Changes to a minibinder against a Ciona savignyi ADF-H domain-containing protein

The target was an ADF-H domain-containing protein from Ciona savignyi.

Target sequence: MSANDAPLTGMELEMCTVDPKLLEISKKFRFRREKTTAAVTIKIQGETIVVDEEFDDITVEELAEELPDHSPRYMLYSYVLKHSDGRISYPLCFLSYSPEGCQLKNTVKFAGCRNALVKALGCGKVFSFRDKETLTEDWLKSQLSFFK

Starting binder sequence: SEEELKKEIEKYLKIAEAYLNKLEKILKEYGLEEYFEQIKEKYEKLKKAVEEGKADEELIEKAKKLAPFAAKIIKAYKKEKKKNQ

This is the structural model for those sequences.
Amino acid sequence: MSANDAPLTGMELEMCTVDPKLLEISKKFRFRREKTTAAVTIKIQGETIVVDEEFDDITVEELAEELPDHSPRYMLYSYVLKHSDGRISYPLCFLSYSPEGCQLKNTVKFAGCRNALVKALGCGKVFSFRDKETLTEDWLKSQLSFFK
Amino acid sequence: SEEELKKEIEKYLKIAEAYLNKLEKILKEYGLEEYFEQIKEKYEKLKKAVEEGKADEELIEKAKKLAPFAAKIIKAYKKEKKKNQ
């Protein structure tokens, strides 16, 4: 069973509006100067994409623990990546969590709004997963390695 | 070739058309008829553009997204109904 339908599943539908607070936070993440991790989880409330929760100094595994078992979430994650050559970078990752067991309504909304949100937030590194256990530091590093 | 692009776009539109009636029923069942109307509108715009002889990479990209999106929703619906049996 393939989990790599992402290139074929995104549409730019005008299903949801983006809360201005989320746009503001996204801008802060894009121009962030701190050399630490930070995250924001994002949910859809009615027809609006809103901030769920904000975190400072959070590990990948800790972020995974914050995800609900049966509700989807998007996330912005400002990661501290140490490369094998000793370089340190601070990639901004957009993460899309789509667990099994969600109501179809939520699946449709998140699938339909994802690409429009990514475009609105200006994110270039987009990764998707279905299981909380997939979101680990090793997994994230592996996903990021395709951007070398 | 422009003619090959048009044929490919029409292929994806035909696939999407086959799914539209089922998608309408599914989305209305879940209170998502506004989303269905947006999907239908995008389908009609693509169909009209092809009928007017337009065929470019932007149109084929839009066509390639439409049918798989519909198929994914139908697949998710079938999985949900199977779990509830």

All structures, and all judgments of whether a change strengthened, weakened or preserved binding, were computed rather than measured.

With L32Y, in the binder's second helix, affinity was predicted to decrease. Neither the starting design nor this mutant could be placed reliably on the target, so no contact explained the cost of the larger ring. The starting design remained the running best.

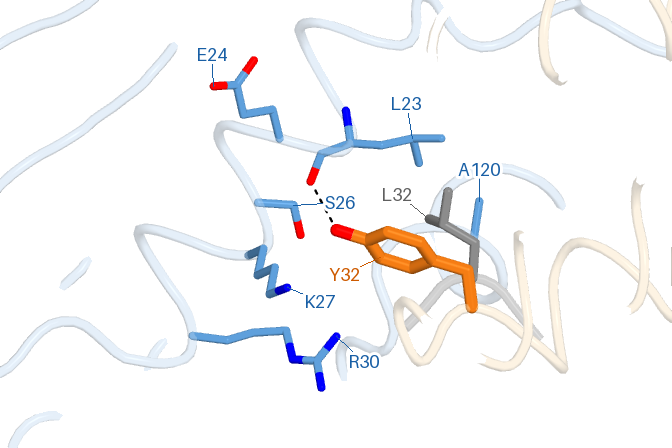
L32Y is shown with target Leu23, Lys27 and Arg30, with the old side chain in gray, the new one in orange and target residues in blue. Dashes in these pictures mark polar contacts in a single prediction; the text counts only contacts that most of the models share.

For K42R, also in the second helix, the computed effect on binding was neutral. Arginine preserved the positive charge, and the binder's position on the target remained uncertain. The change was not kept.

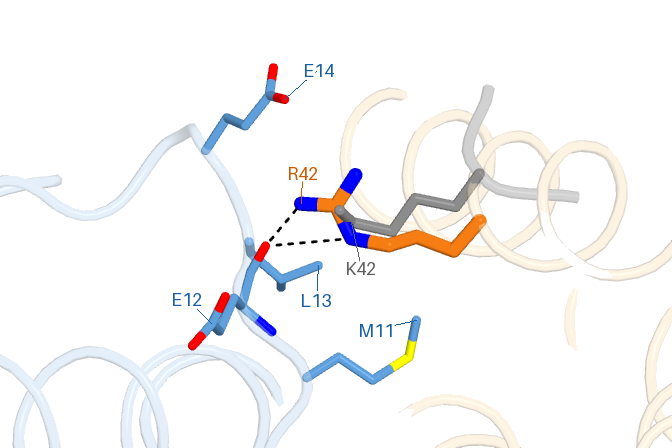
K42R is shown with target Met11, Glu12, Leu13 and Glu14.

The outcome of K65E, in the third helix, was a predicted gain in binding. The binder now settled into a defined position, with its Glu65 hydrogen-bonded to target Asn115. A carboxylate can accept a hydrogen bond from an asparagine amide, which lysine's charged amine cannot, and this may have helped fix the orientation. The mutant became the running best.

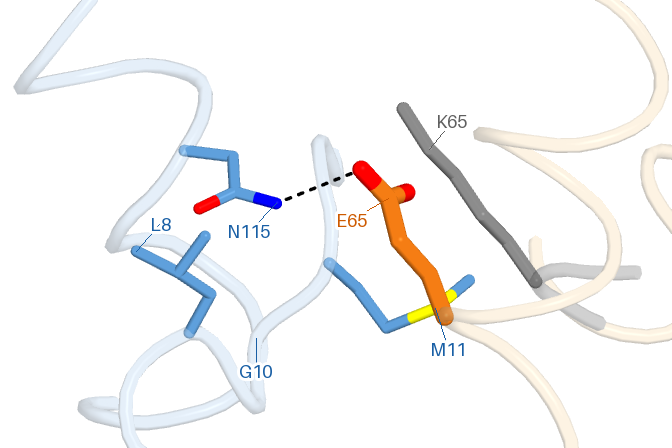
K65E is shown with target Met11 and Asn115.

With A76L, farther along the third helix, modelled binding suffered. Binder Ala76 had only grazed target Leu104 and Thr107, whereas leucine rested against Leu104. Binder Leu32 also reached target Lys109, and binder Lys75 no longer sat near the like-charged target Arg130. These apparent gains did not explain the loss, though the site may have had little room for a larger side chain. Alanine stayed.

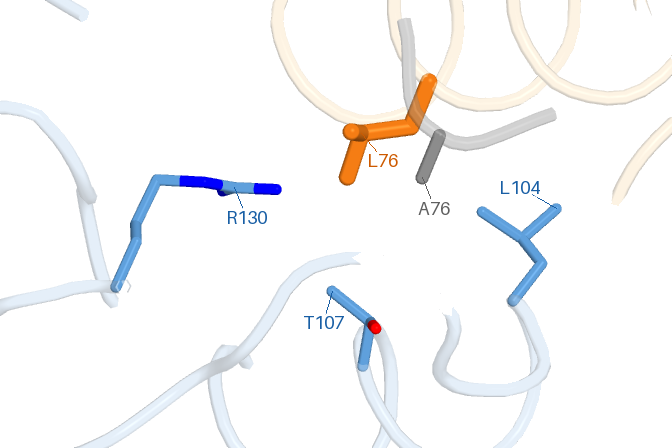
A76L is shown with target Leu104, Thr107 and Arg130.

The K45L change, in the second helix, was predicted to hurt binding and was dropped. Neither side chain made a lasting contact with the target, so the interface offered no explanation.

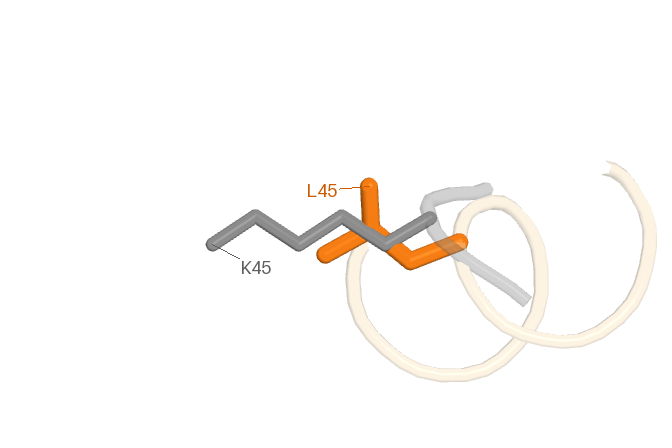
K45L is shown with no target residue near enough to draw.

In the case of I26D, in the first helix, affinity was expected to fall sharply. Binder Ile26 had merely brushed target Leu104, yet the mutant lost its defined placement altogether. The isoleucine may have supported the binder's own hydrophobic core, where a charge would be costly. It was retained.

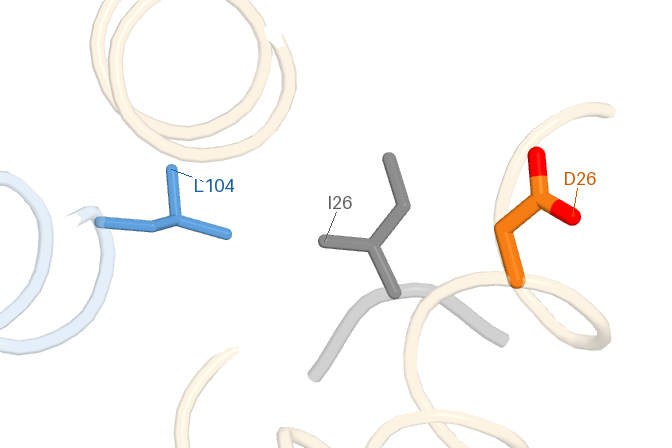
I26D is shown with target Leu104.

For L66K, in the third helix, the computed effect on binding was strongly unfavorable. Binder Leu66 had lain against target Met11, and with lysine the arrangement of the complex became uncertain. A charged side chain was probably a poor partner for the nonpolar methionine. The running best kept leucine.

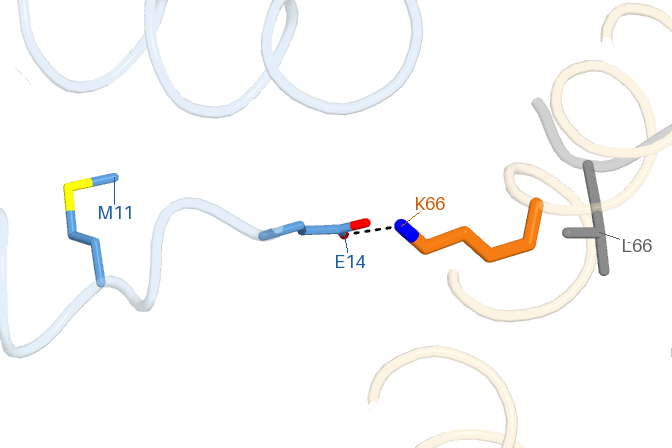
L66K is shown with target Met11 and Glu14.

The outcome of E80A, late in the third helix, was a predicted loss of binding. Binder Glu80 had formed a hydrogen bond to the backbone of target Leu104, while alanine made no persistent contact. Losing that bond was the likely cost, and glutamate stayed.

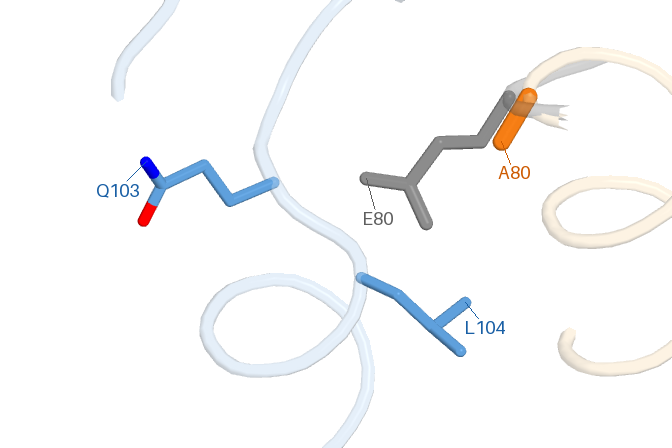
E80A is shown with target Gln103 and Leu104.

With L32H, modelled binding suffered badly. In the running best, binder Leu32 nestled against target Lys105 and Val108, but the histidine mutant found no dependable position. Together with the earlier tyrosine result, this suggested that an aliphatic side chain suited the site better than a ring bearing polar atoms. The change was discarded.

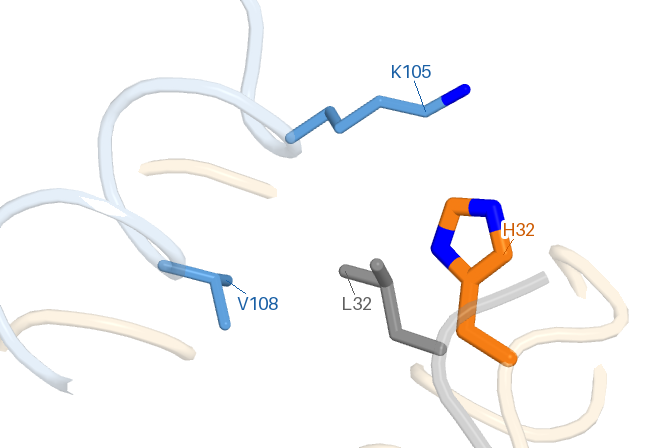
L32H is shown with target Lys105 and Val108.

The F69L change, in the third helix, was predicted to hurt binding severely. Binder Phe69 had covered target Met11, Ala111 and Gly112, and with leucine the binder could no longer be placed reliably. Alanine and glycine leave a shallow patch on a helix, which a broad ring probably covered better than a shorter, branched side chain. Leucine was not adopted.

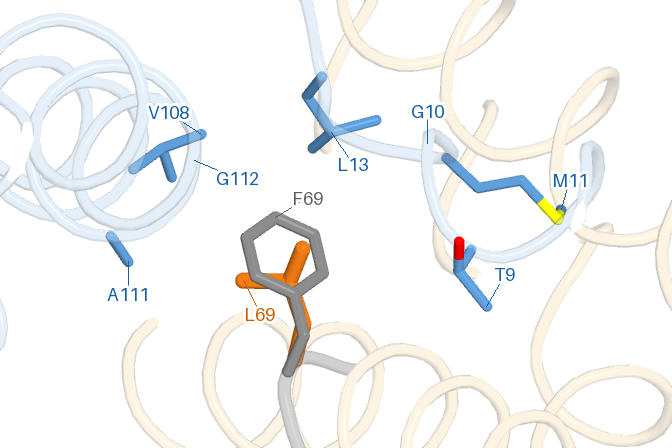
F69L is shown with target Met11, Ala111 and Gly112.

With Y30E, in the first helix, affinity was expected to decrease. Both side chains touched target Leu104, but in the mutant, binder Leu27 and Leu32 lost their contacts with target Val108, and Leu32 met Leu104 instead. Replacing the ring with a charge seemed to disturb the neighboring hydrophobic contacts, and Tyr30 was retained.

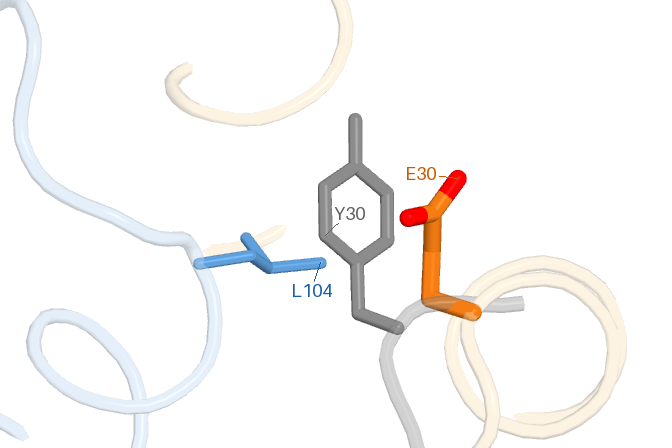
Y30E is shown with target Leu104.

For F69Y, the computed effect on binding was strongly favorable. Binder Tyr69 preserved the ring's contacts with target Met11, Ala111 and Gly112, added Leu13, and formed a hydrogen bond to the backbone of Val108. Elsewhere, binder Lys62 gained a salt bridge with target Glu12, and binder Lys72 settled against target Thr107 and Ala111. Whereas leucine had removed the ring, tyrosine kept it and added a hydroxyl that probably anchored it. K65E+F69Y became the running best.

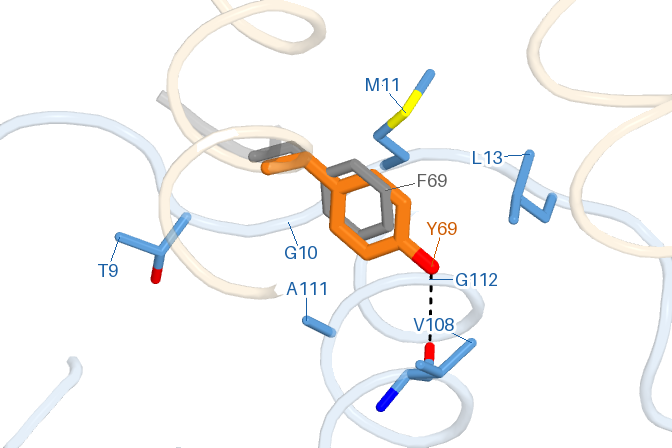
F69Y is shown with target Met11, Leu13, Val108, Ala111 and Gly112.

The outcome of K79R, late in the third helix, was a large predicted loss of binding. Binder Lys79 had formed a salt bridge with target Glu100, and the mutant had no well-defined position on the target. Because the charge was unchanged, arginine's bulkier, flatter end group may have fitted poorly, though the contacts did not account for so large an effect. Lysine stayed.

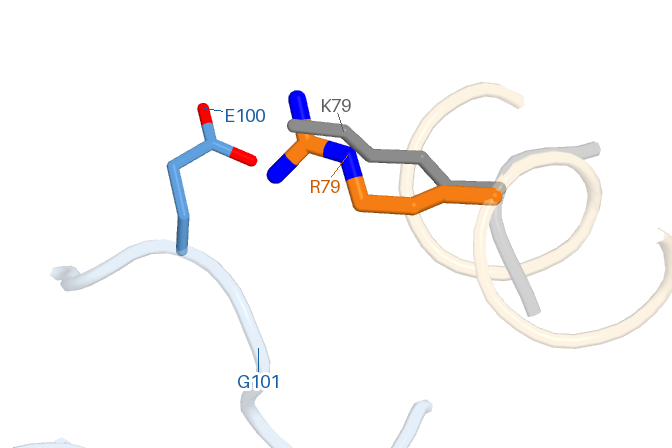
K79R is shown with target Glu100 and Gly101.

With A76V, modelled binding suffered greatly. The light contacts of binder Ala76 with target Leu104 and Thr107 gave way to an uncertain placement. As with leucine, extra bulk may have crowded this spot, and valine also branches close to the backbone, which helices tolerate less well. Alanine was again retained.

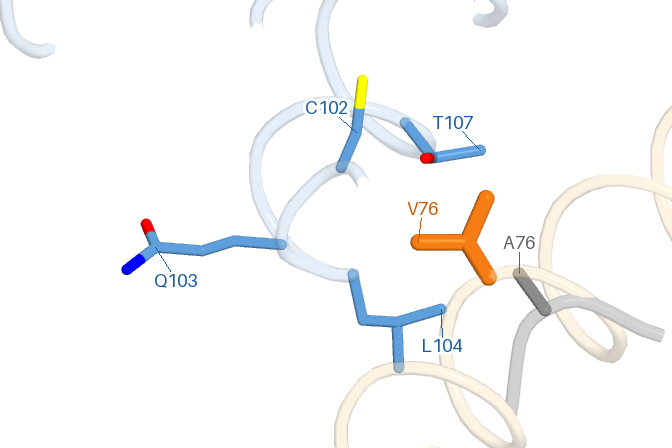
A76V is shown with target Leu104 and Thr107.

The P68D change, in the third helix, was predicted to help binding. Binder Pro68 had made no lasting target contact, and aspartate only skimmed target Thr9. Binder Tyr69 gained close packing against target Val108, while binder Ile39 lost contact with target Leu13. Proline interrupts a helix's backbone hydrogen bonds, so the benefit may have come from a more regular helix beside Tyr69. K65E+P68D+F69Y became the running best.

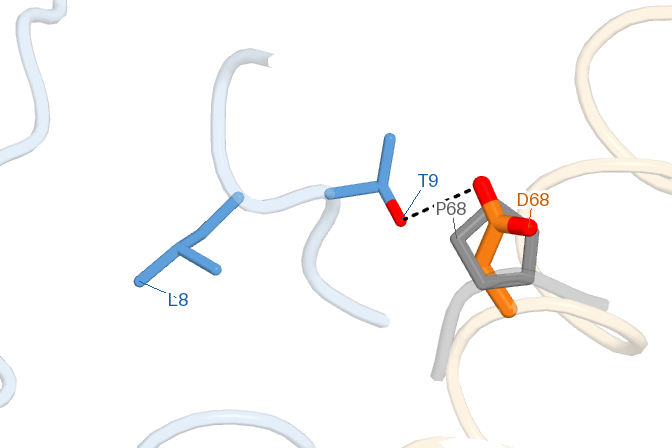
P68D is shown with target Leu8 and Thr9.

In the case of L66Y, affinity was expected to decrease. Binder Leu66 now touched target Met11 only lightly, and tyrosine made fuller contact. Binder Ile39 and Ile73 also gained contacts with target Leu13 and Thr107, respectively. However, binder Tyr69 lost its packing against target Leu13 and Val108, and binder Glu34 parted from target Met15. The added ring may have improved its own fit at the expense of Tyr69, and it was not kept.

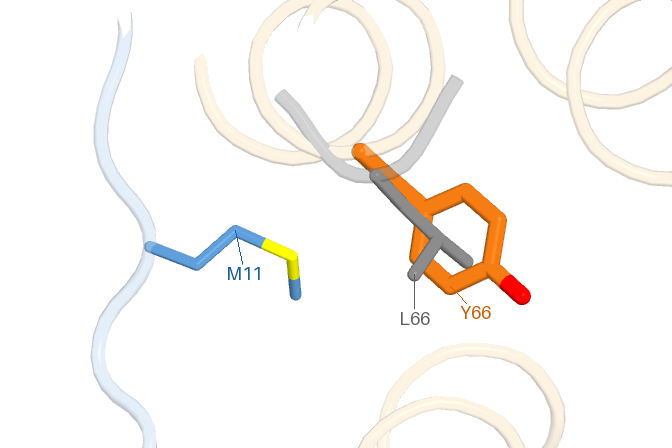
L66Y is shown with target Met11.

For Q38E, in the second helix, the computed effect on binding was neutral. Both side chains lay along target Leu13, Glu14 and Met15, with a hydrogen bond to the Glu14 backbone. Glutamate added a bond to the Met15 backbone, and binder Tyr35 gained packing against target Glu47. Yet the new negative charge sat near target Glu14, and repulsion may have cancelled those gains. The running best kept glutamine.

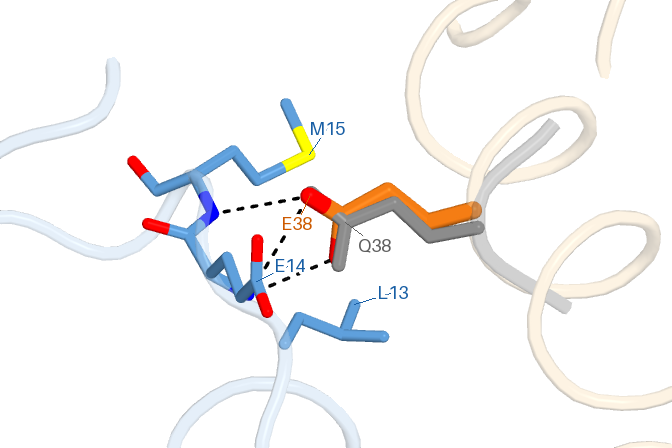
Q38E is shown with target Leu13, Glu14 and Met15.

The best design overall was K65E+P68D+F69Y, which was predicted to bind far better than the starting design and had a confidently modelled interface.

Final binder sequence: SEEELKKEIEKYLKIAEAYLNKLEKILKEYGLEEYFEQIKEKYEKLKKAVEEGKADEELIEKAKELADYAAKIIKAYKKEKKKNQ

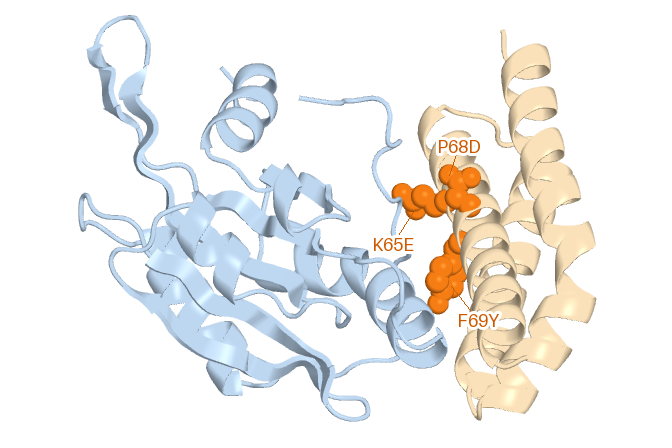
The final complex is shown with the target in pale blue, the binder in pale orange and the side chains of K65E+P68D+F69Y as orange spheres.

Taken together, the predictions favored a binder that covered the nonpolar surface formed by target Leu104, Val108, Ala111 and Gly112 on a helix and Met11, Leu13 and Met15 on an adjacent loop. Binder position 69 did best with tyrosine, whose ring spanned both elements and which hydrogen-bonded to the target backbone. Binder Leu27, Leu32, Tyr35 and Ile73 surrounded target Val108, and binder Tyr30 covered target Leu104 and Lys105.

Around that center, the models favored lysine at binder position 79 for target Glu100 and glutamate at 80 for the backbone of target Leu104. Binder Gln38 and Lys42 bonded to the target loop's backbone, with glutamate serving about as well at 38. Glutamate at binder position 65 was preferred to lysine, although its bond to target Asn115 was not among the final contacts, and aspartate at 68 was preferred to proline.

The predictions argued against putting aspartate at binder position 26, glutamate at 30 or lysine at 66, all of which traded a largely nonpolar side chain for a charge. They also disfavored polar rings in place of binder Leu32 or Leu66, larger side chains at Ala76, leucine at 45, arginine at 79 and loss of the aromatic ring at 69.